Designing a nanobody against a PRC-barrel domain

A glutamate stands on a loop of the target, next to a pair of strands where charged and hydrophobic side chains mingle. The target is a PRC-barrel domain-containing protein from Candidatus Thermoplasmatota, possibly just one domain of it. All structures here are modelled, and all binding effects are predicted from those models rather than measured.

Target sequence: MEEASNSLIGKTVLNTKGTIIGIIEKSIKDAVSGEIVSVLIKPSKETNLQKYTVTELGEIIFPFASLSSVKDVVIIEETLN

Starting nanobody: QVQLVESGGGLVQAGGSLRLSCAASGSNLKIVTMGWYRQAPGKQREVVATSGIGGGTSYADSVKGRFTISRDNDKNTVDLQMNNLKPEDTADYYCRALVDESPHSLFVYWGQGTQVTVSS

Co-folded model of the target and the binder:
């Protein structure tokens, strides 16, 4: 049974060019409000981690407010600036 | 539930030192990251220093060389040694812990904050 906060877990993450970045494995939530602050993405082997903020465990951390969700995938925008 | 208690704040002259301490308590704590954040009046909260479970540390550029974070995983404490303090370091300092509490979520806990005032 899927909870609302788990709706992102397991979704494939793509950039705006359609490249597979990884899979969402966890969320980071504020303990008081319960709001999702960020997601943790397990990167694909081919993903260039230098473009992203990465945790000590090698997971990509990305702000929840910057995500777009379309069915089974999540799209992140990579800023050229 | 996780509870964070900060101590060590106060008033200090520029060039002085302070040591902040934060203790985490609770049952079966699985703390991934502990760190210090600060918020000056009228500004957004910013990261000062973090310490990960593997011993990795990170510092804001504005405090590198002056502040040192240290973590004791046995006591679940994190300290921030602040040297050569400047008036721009004046802020409320908050302890933050990222805790692994469920299969799909990490949870962010904040302390109540401790005030640091650096007089010129």

Numbering runs sequentially along each chain, without an antibody scheme. Initially, the binder's CDR2 hydrogen bonds to that glutamate, target Glu56, while CDR3 pairs backbone to backbone with target Ser27, Lys29 and Ala31. Each trial alters the incumbent, the best design so far. Residues belong to the binder unless marked as the target's.

Q: Would Gly55 to Arg with Asp100 to Tyr tighten or loosen the predicted grip?

A: Loosen it greatly. Gly55 in CDR2 grazes target Glu56, and Asp100 in CDR3 forms a salt bridge with target Lys26. Tyrosine cannot supply that charge, but the variant has no reliable pose and neither swap can be singled out.

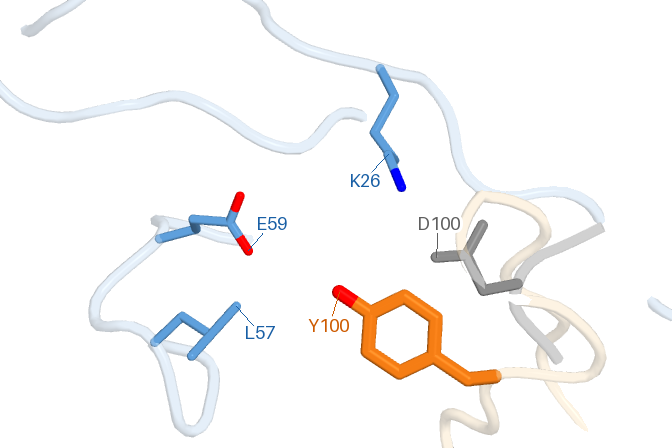
Asp100 to Tyr near target Lys26, Leu57 and Glu59, with the old side chain gray, the new one orange and the target blue. The close-ups each come from a single predicted structure, whose polar contacts are dashed; the text goes by what most predictions agree on, which may be fewer bonds.

Q: How does Ile53 to Leu rate for predicted binding?

A: Neutral, most likely. This CDR2 residue loses its backbone hydrogen bond to target Glu56 and only brushes it, at no evident cost. The incumbent stays.

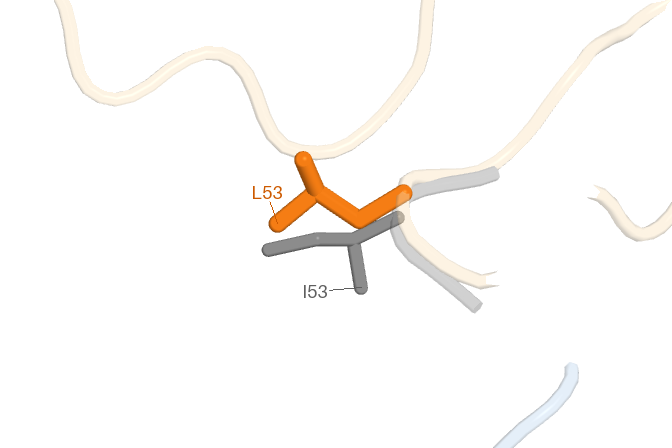
Ile53 to Leu, with no target residue close enough to draw.

Q: Is Gly56 to Ser with Val108 to Ile favourable for binding?

A: Yes, the prediction is favourable, and both are carried forward. Ser56 in CDR2 keeps the backbone bond to target Glu56 and adds packing and a side-chain hydrogen bond. Ile108 in CDR3 keeps its strand pairing, and its extra carbon reaches hydrophobic target Ile28 and Val37. Either swap, or both, could explain the gain.

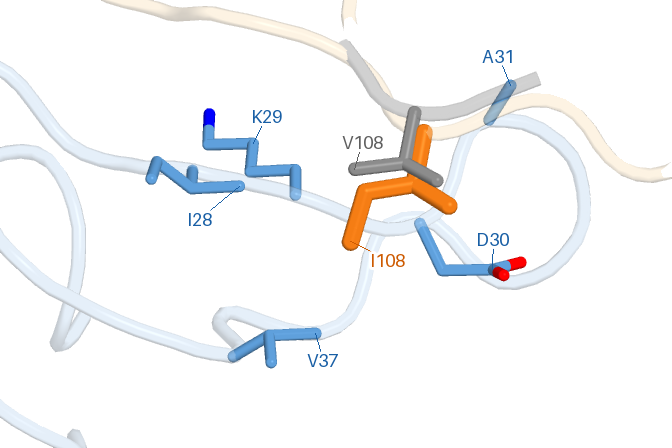
Val108 to Ile among target Ile28, Ala31 and Val37.

Q: Which is predicted to bind more tightly, the Asp100 to Leu variant or the incumbent?

A: The incumbent, by far. Leucine gives up the salt bridge and hardly reaches target Lys26, while Ser105 loses its hold on target Lys29. The acid probably helps anchor CDR3, which also fits the result with tyrosine.

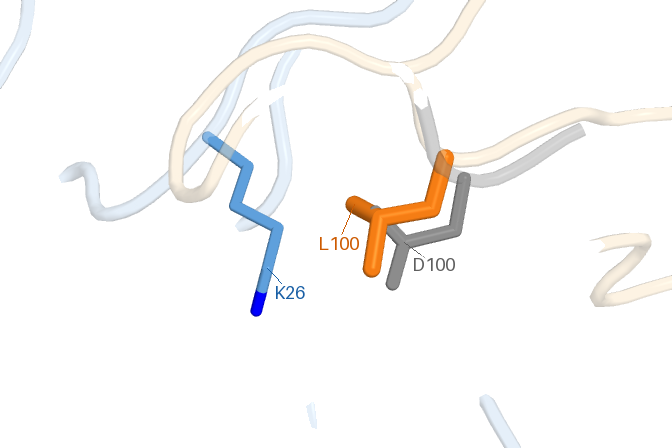
Asp100 to Leu beside target Lys26.

Q: Would Gly55 to Arg with Ser105 to Arg strengthen or weaken the modelled grip?

A: Weaken it greatly, leaving no trustworthy pose. Ser105 in CDR3 packs against and hydrogen bonds to target Lys29, which could repel an arginine. Arg55 is also suspect, appearing in both variants that lose their pose, but it is never tested alone.

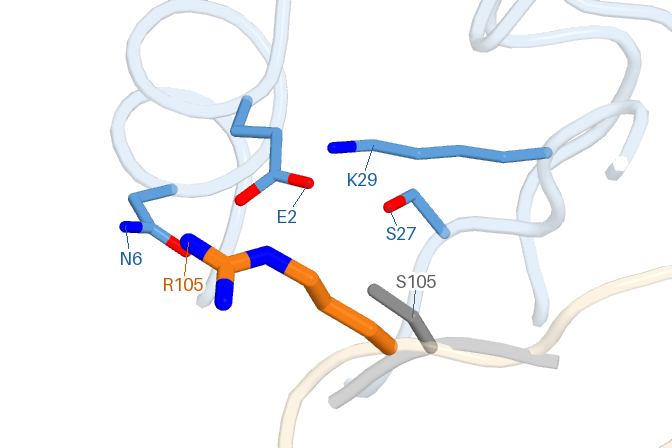
Ser105 to Arg near target Glu2, Asn6, Ser27 and Lys29.

Q: How does Gly54 to Leu rate for predicted binding?

A: Beneficial, most likely, and it joins the incumbent. Glycine offers target Glu56 only a backbone hydrogen bond. Leucine keeps that CDR2 bond and rests against the glutamate, probably burying some of its nonpolar stem.

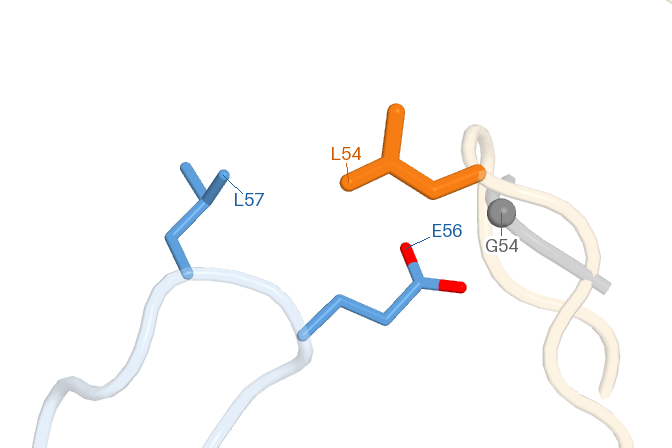
Gly54 to Leu beside target Glu56 and Leu57.

Q: Is Leu98 to Val expected to favour binding?

A: It looks neither favourable nor harmful, and is dropped. Leu98 in CDR3 packs against target Ile28, which the shorter valine scarcely reaches. Leu106 and Ile108 also cover that residue, perhaps making the contact dispensable.

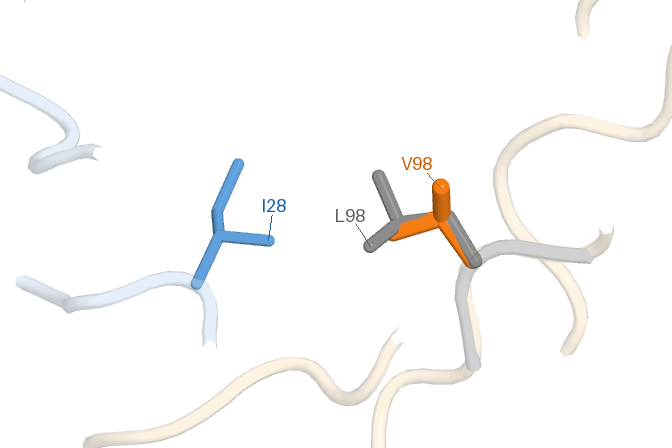
Leu98 to Val near target Ile28.

Q: Which is predicted to bind more tightly, the Val32 to Arg variant or the incumbent?

A: The variant, which becomes the incumbent. Val32 in CDR1 has no lasting contact, whereas the long arginine lies against target Leu57 and forms a salt bridge with target Glu59. These gains apparently outweigh the nearby positive charge of target Lys26 and the loss of a hydrogen bond from His104 to the backbone of target Glu25.

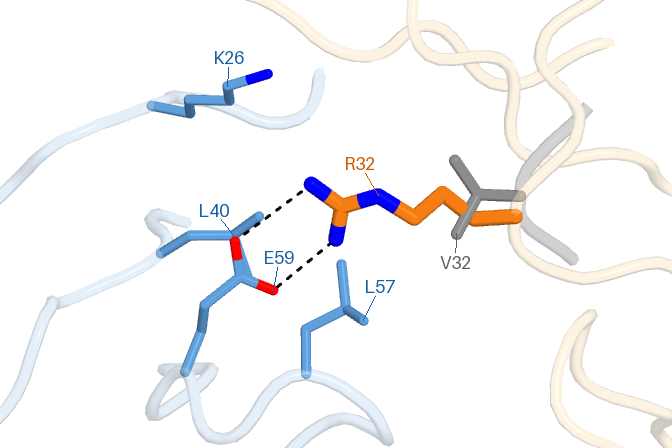
Val32 to Arg among target Lys26, Leu40, Leu57 and Glu59.

Q: On this incumbent, would Ile53 to Leu tighten or loosen the predicted grip?

A: Neither, likely, so isoleucine stays. This time both residues make the backbone bond to target Glu56, which needs no particular side chain.

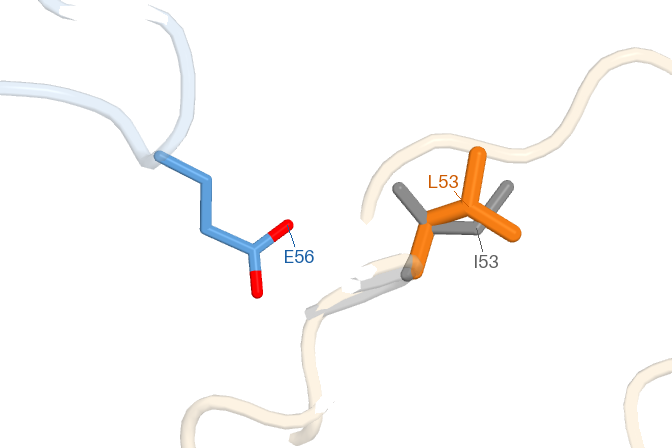
Ile53 to Leu near target Glu56.

Q: With Arg32 present, how does Leu98 to Val rate for predicted binding?

A: Neutral, most likely, and it is not kept. Packing against target Ile28 fades again, while His104 regains its bond to the backbone of target Glu25.

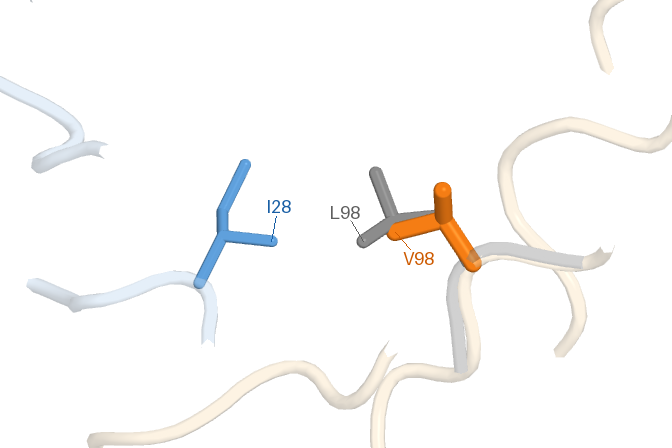
Leu98 to Val beside target Ile28.

Q: Is Lys30 to Ile a favourable change?

A: The prediction is neutral, so lysine remains. Neither side chain at this CDR1 position stays in touch with the target, which probably makes the lost charge irrelevant.

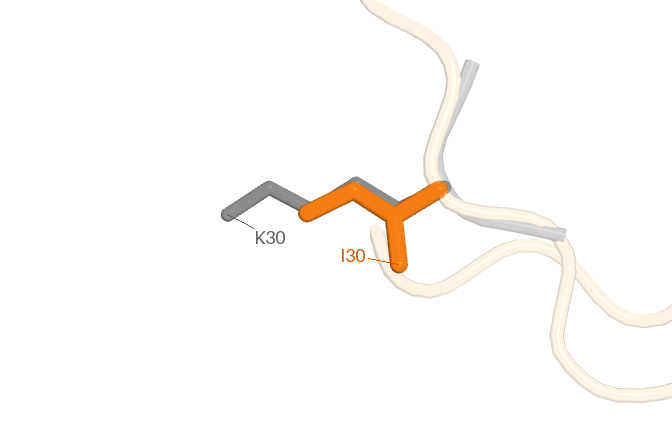
Lys30 to Ile, with no target residue in drawing range.

Q: Which should bind more tightly in the model, the Ser102 to Ala variant or the incumbent?

A: Neither; they look equivalent, and the incumbent stands. Both residues at this CDR3 position merely skim target Lys26, so the hydroxyl seems unneeded. His104 recovers its bond to target Glu25 without clear benefit.

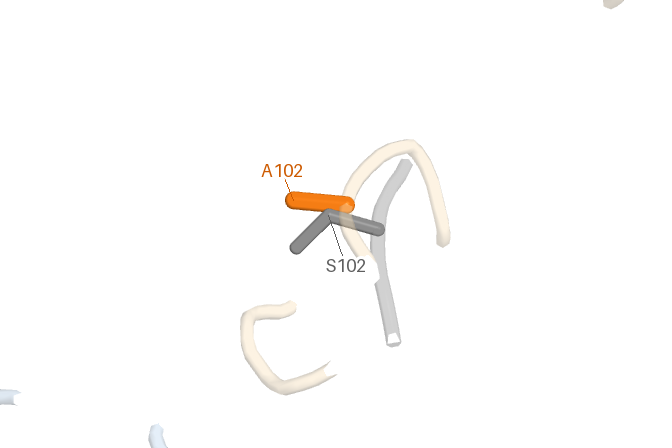
Ser102 to Ala, with no target residue near enough to show.

Q: Would Lys30 to Ile with Ile53 to Leu tighten or loosen the predicted grip?

A: Neither, likely, and both are dropped. Position 30 still has no steady partner, and position 53 keeps its backbone bond to target Glu56.

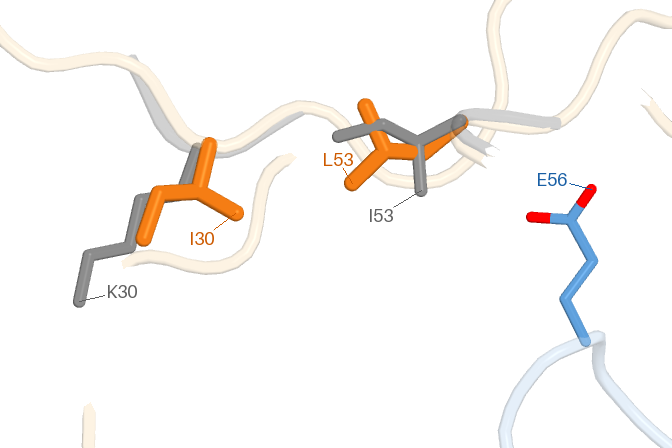
Lys30 to Ile and Ile53 to Leu, with target Glu56.

Q: How does Ile53 to Leu with Ser102 to Ala rate for predicted binding?

A: Neutral, most likely, so neither is kept. The backbone bond to target Glu56 persists, position 102 still only skims target Lys26, and His104 again bonds to target Glu25 to little effect.

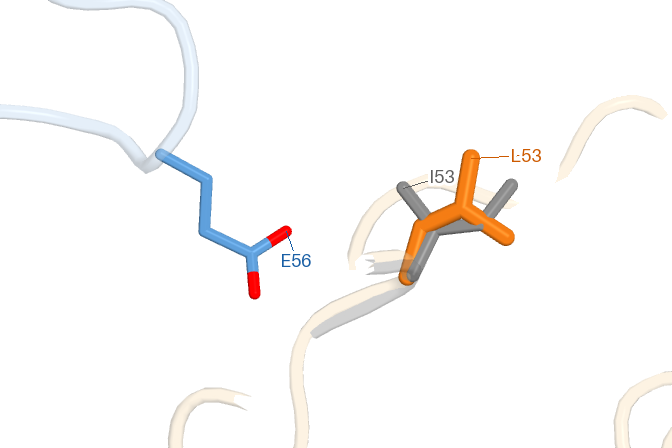
Ile53 to Leu alongside target Glu56.

Q: Is His104 to Val expected to favour binding?

A: It appears neutral, and histidine stays. Valine preserves this CDR3 position's packing against target Ile9 and backbone pairing with target Ser27, though Ser105 stops packing against target Lys29. The ring itself seems inessential.

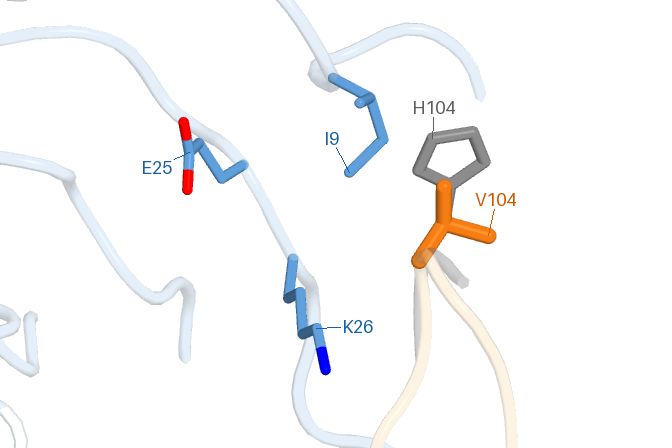
His104 to Val near target Ile9, Glu25 and Lys26.

Q: Which is predicted to bind more tightly, the Ser102 to Arg variant or the incumbent?

A: Neither, so serine remains. Even arginine makes only glancing contact with target Lys26, perhaps too little for repulsion to matter. The His104 bond to target Glu25 returns here too.

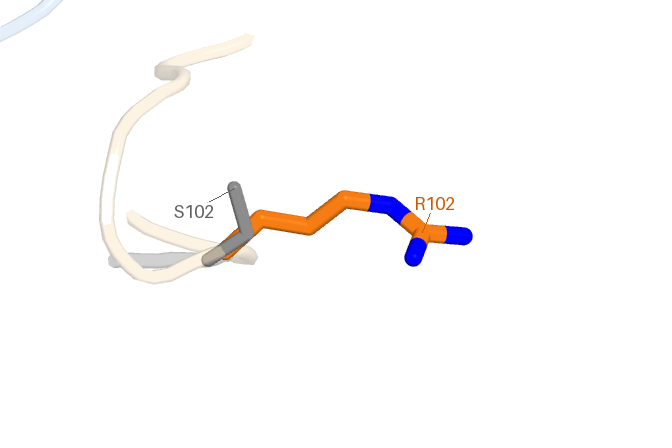
Ser102 to Arg, with no target residue close enough to draw.

Q: Would Leu54 to Phe with Ser56 to Arg tighten or loosen the modelled grip?

A: Neither, likely, and the incumbent holds. Both positions keep their packing and backbone bonds with target Glu56, and Phe54 also reaches target Leu57. Arg56 trades serine's side-chain bond to the glutamate for one to the backbone of target Val54, and Ser105 loses its packing against target Lys29. Gains and losses may cancel.

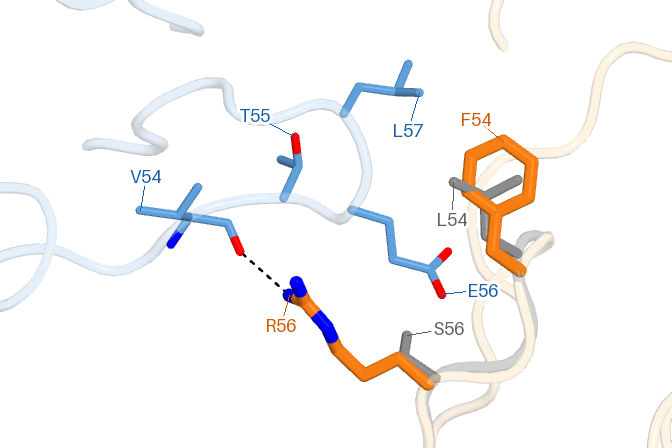
Leu54 to Phe and Ser56 to Arg, with target Val54, Glu56 and Leu57.

Q: How does Arg32 to Tyr rate for predicted binding?

A: Harmful, most likely, so arginine stays. Tyrosine still packs against target Leu57 and removes the like charge near target Lys26, but forfeits the salt bridge to target Glu59. New contacts from Leu54 to target Leu57 and Ser105 to target Ser27 fail to compensate. With valine also inferior, the charge pairing appears to be what counts.

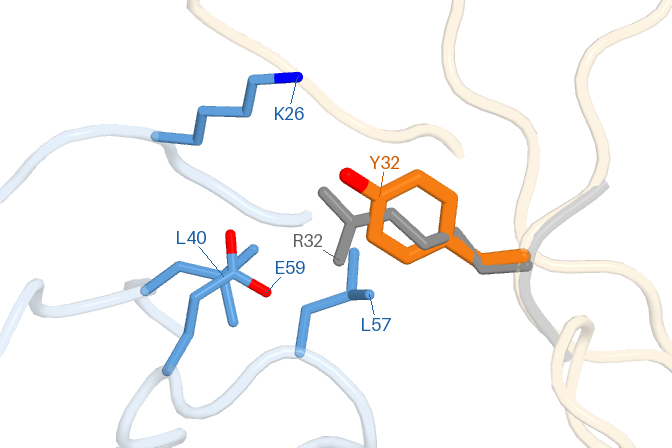
Arg32 to Tyr among target Lys26, Leu40, Leu57 and Glu59.

Q: Is Gly52 to Ser with Leu106 to Glu favourable for binding?

A: No, the prediction is unfavourable, and both are dropped. Position 52 in CDR2 just grazes target Glu56 either way. Glu106 in CDR3 keeps its strand pairing and gains a salt bridge with target Lys26, but loses leucine's packing against target Ile28 and Leu40. Ile53 and Leu54 also lose their backbone bonds to target Glu56. Uncovering the hydrophobic patch is a plausible cause, though Ser52 could be disturbing CDR2.

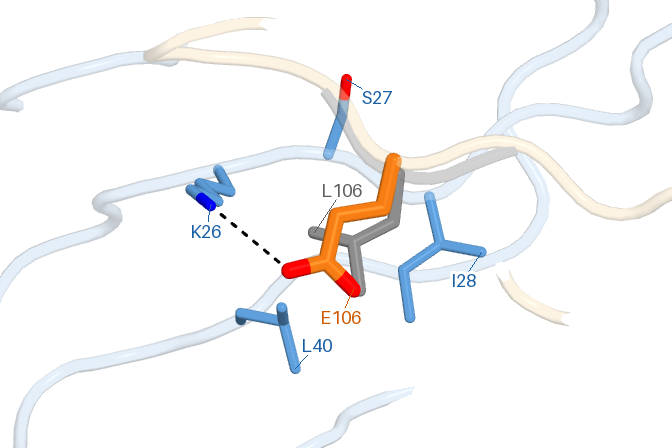
Leu106 to Glu among target Lys26, Ser27, Ile28 and Leu40.

The best design carries Val32 to Arg, Gly54 to Leu, Gly56 to Ser and Val108 to Ile. It is predicted to bind far better than the starting nanobody, with a confidently modelled interface.

Final sequence: QVQLVESGGGLVQAGGSLRLSCAASGSNLKIRTMGWYRQAPGKQREVVATSGILGSTSYADSVKGRFTISRDNDKNTVDLQMNNLKPEDTADYYCRALVDESPHSLFIYWGQGTQVTVSS

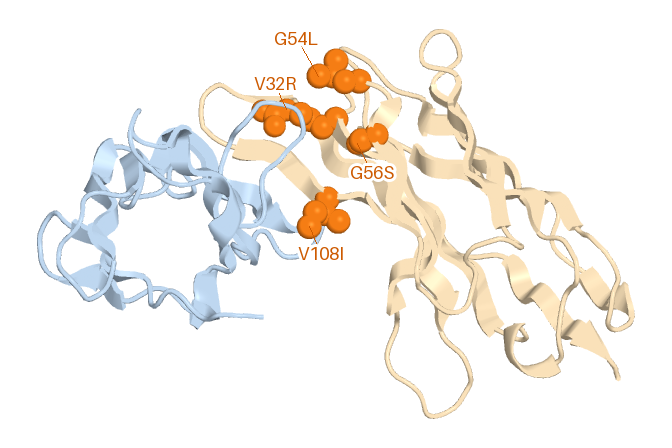
The final complex, with the target pale blue, the binder pale orange and the changed side chains as orange spheres.

The predictions favour a CDR3 that pairs with the backbone of target Ser27, Lys29 and Ala31, with an acid at 100 facing target Lys26. Hydrophobic side chains at 106 and 108 seem to suit target Ile28, Val37 and Leu40, though neither position is tested alone. At 32 the preference is for a long, positive side chain reaching target Glu59. Around target Glu56, the models favour CDR2 backbone bonds, a large hydrophobic residue at 54 and possibly a hydrogen-bonding side chain at 56.

Positions 30, 53, 98, 102 and 104 tolerate the swaps tried without predicted gain. The predictions argue against removing the charge at 32 or 100 and, less certainly because those swaps come in pairs, against arginine at 55 or 105, serine at 52 and an acid at 106.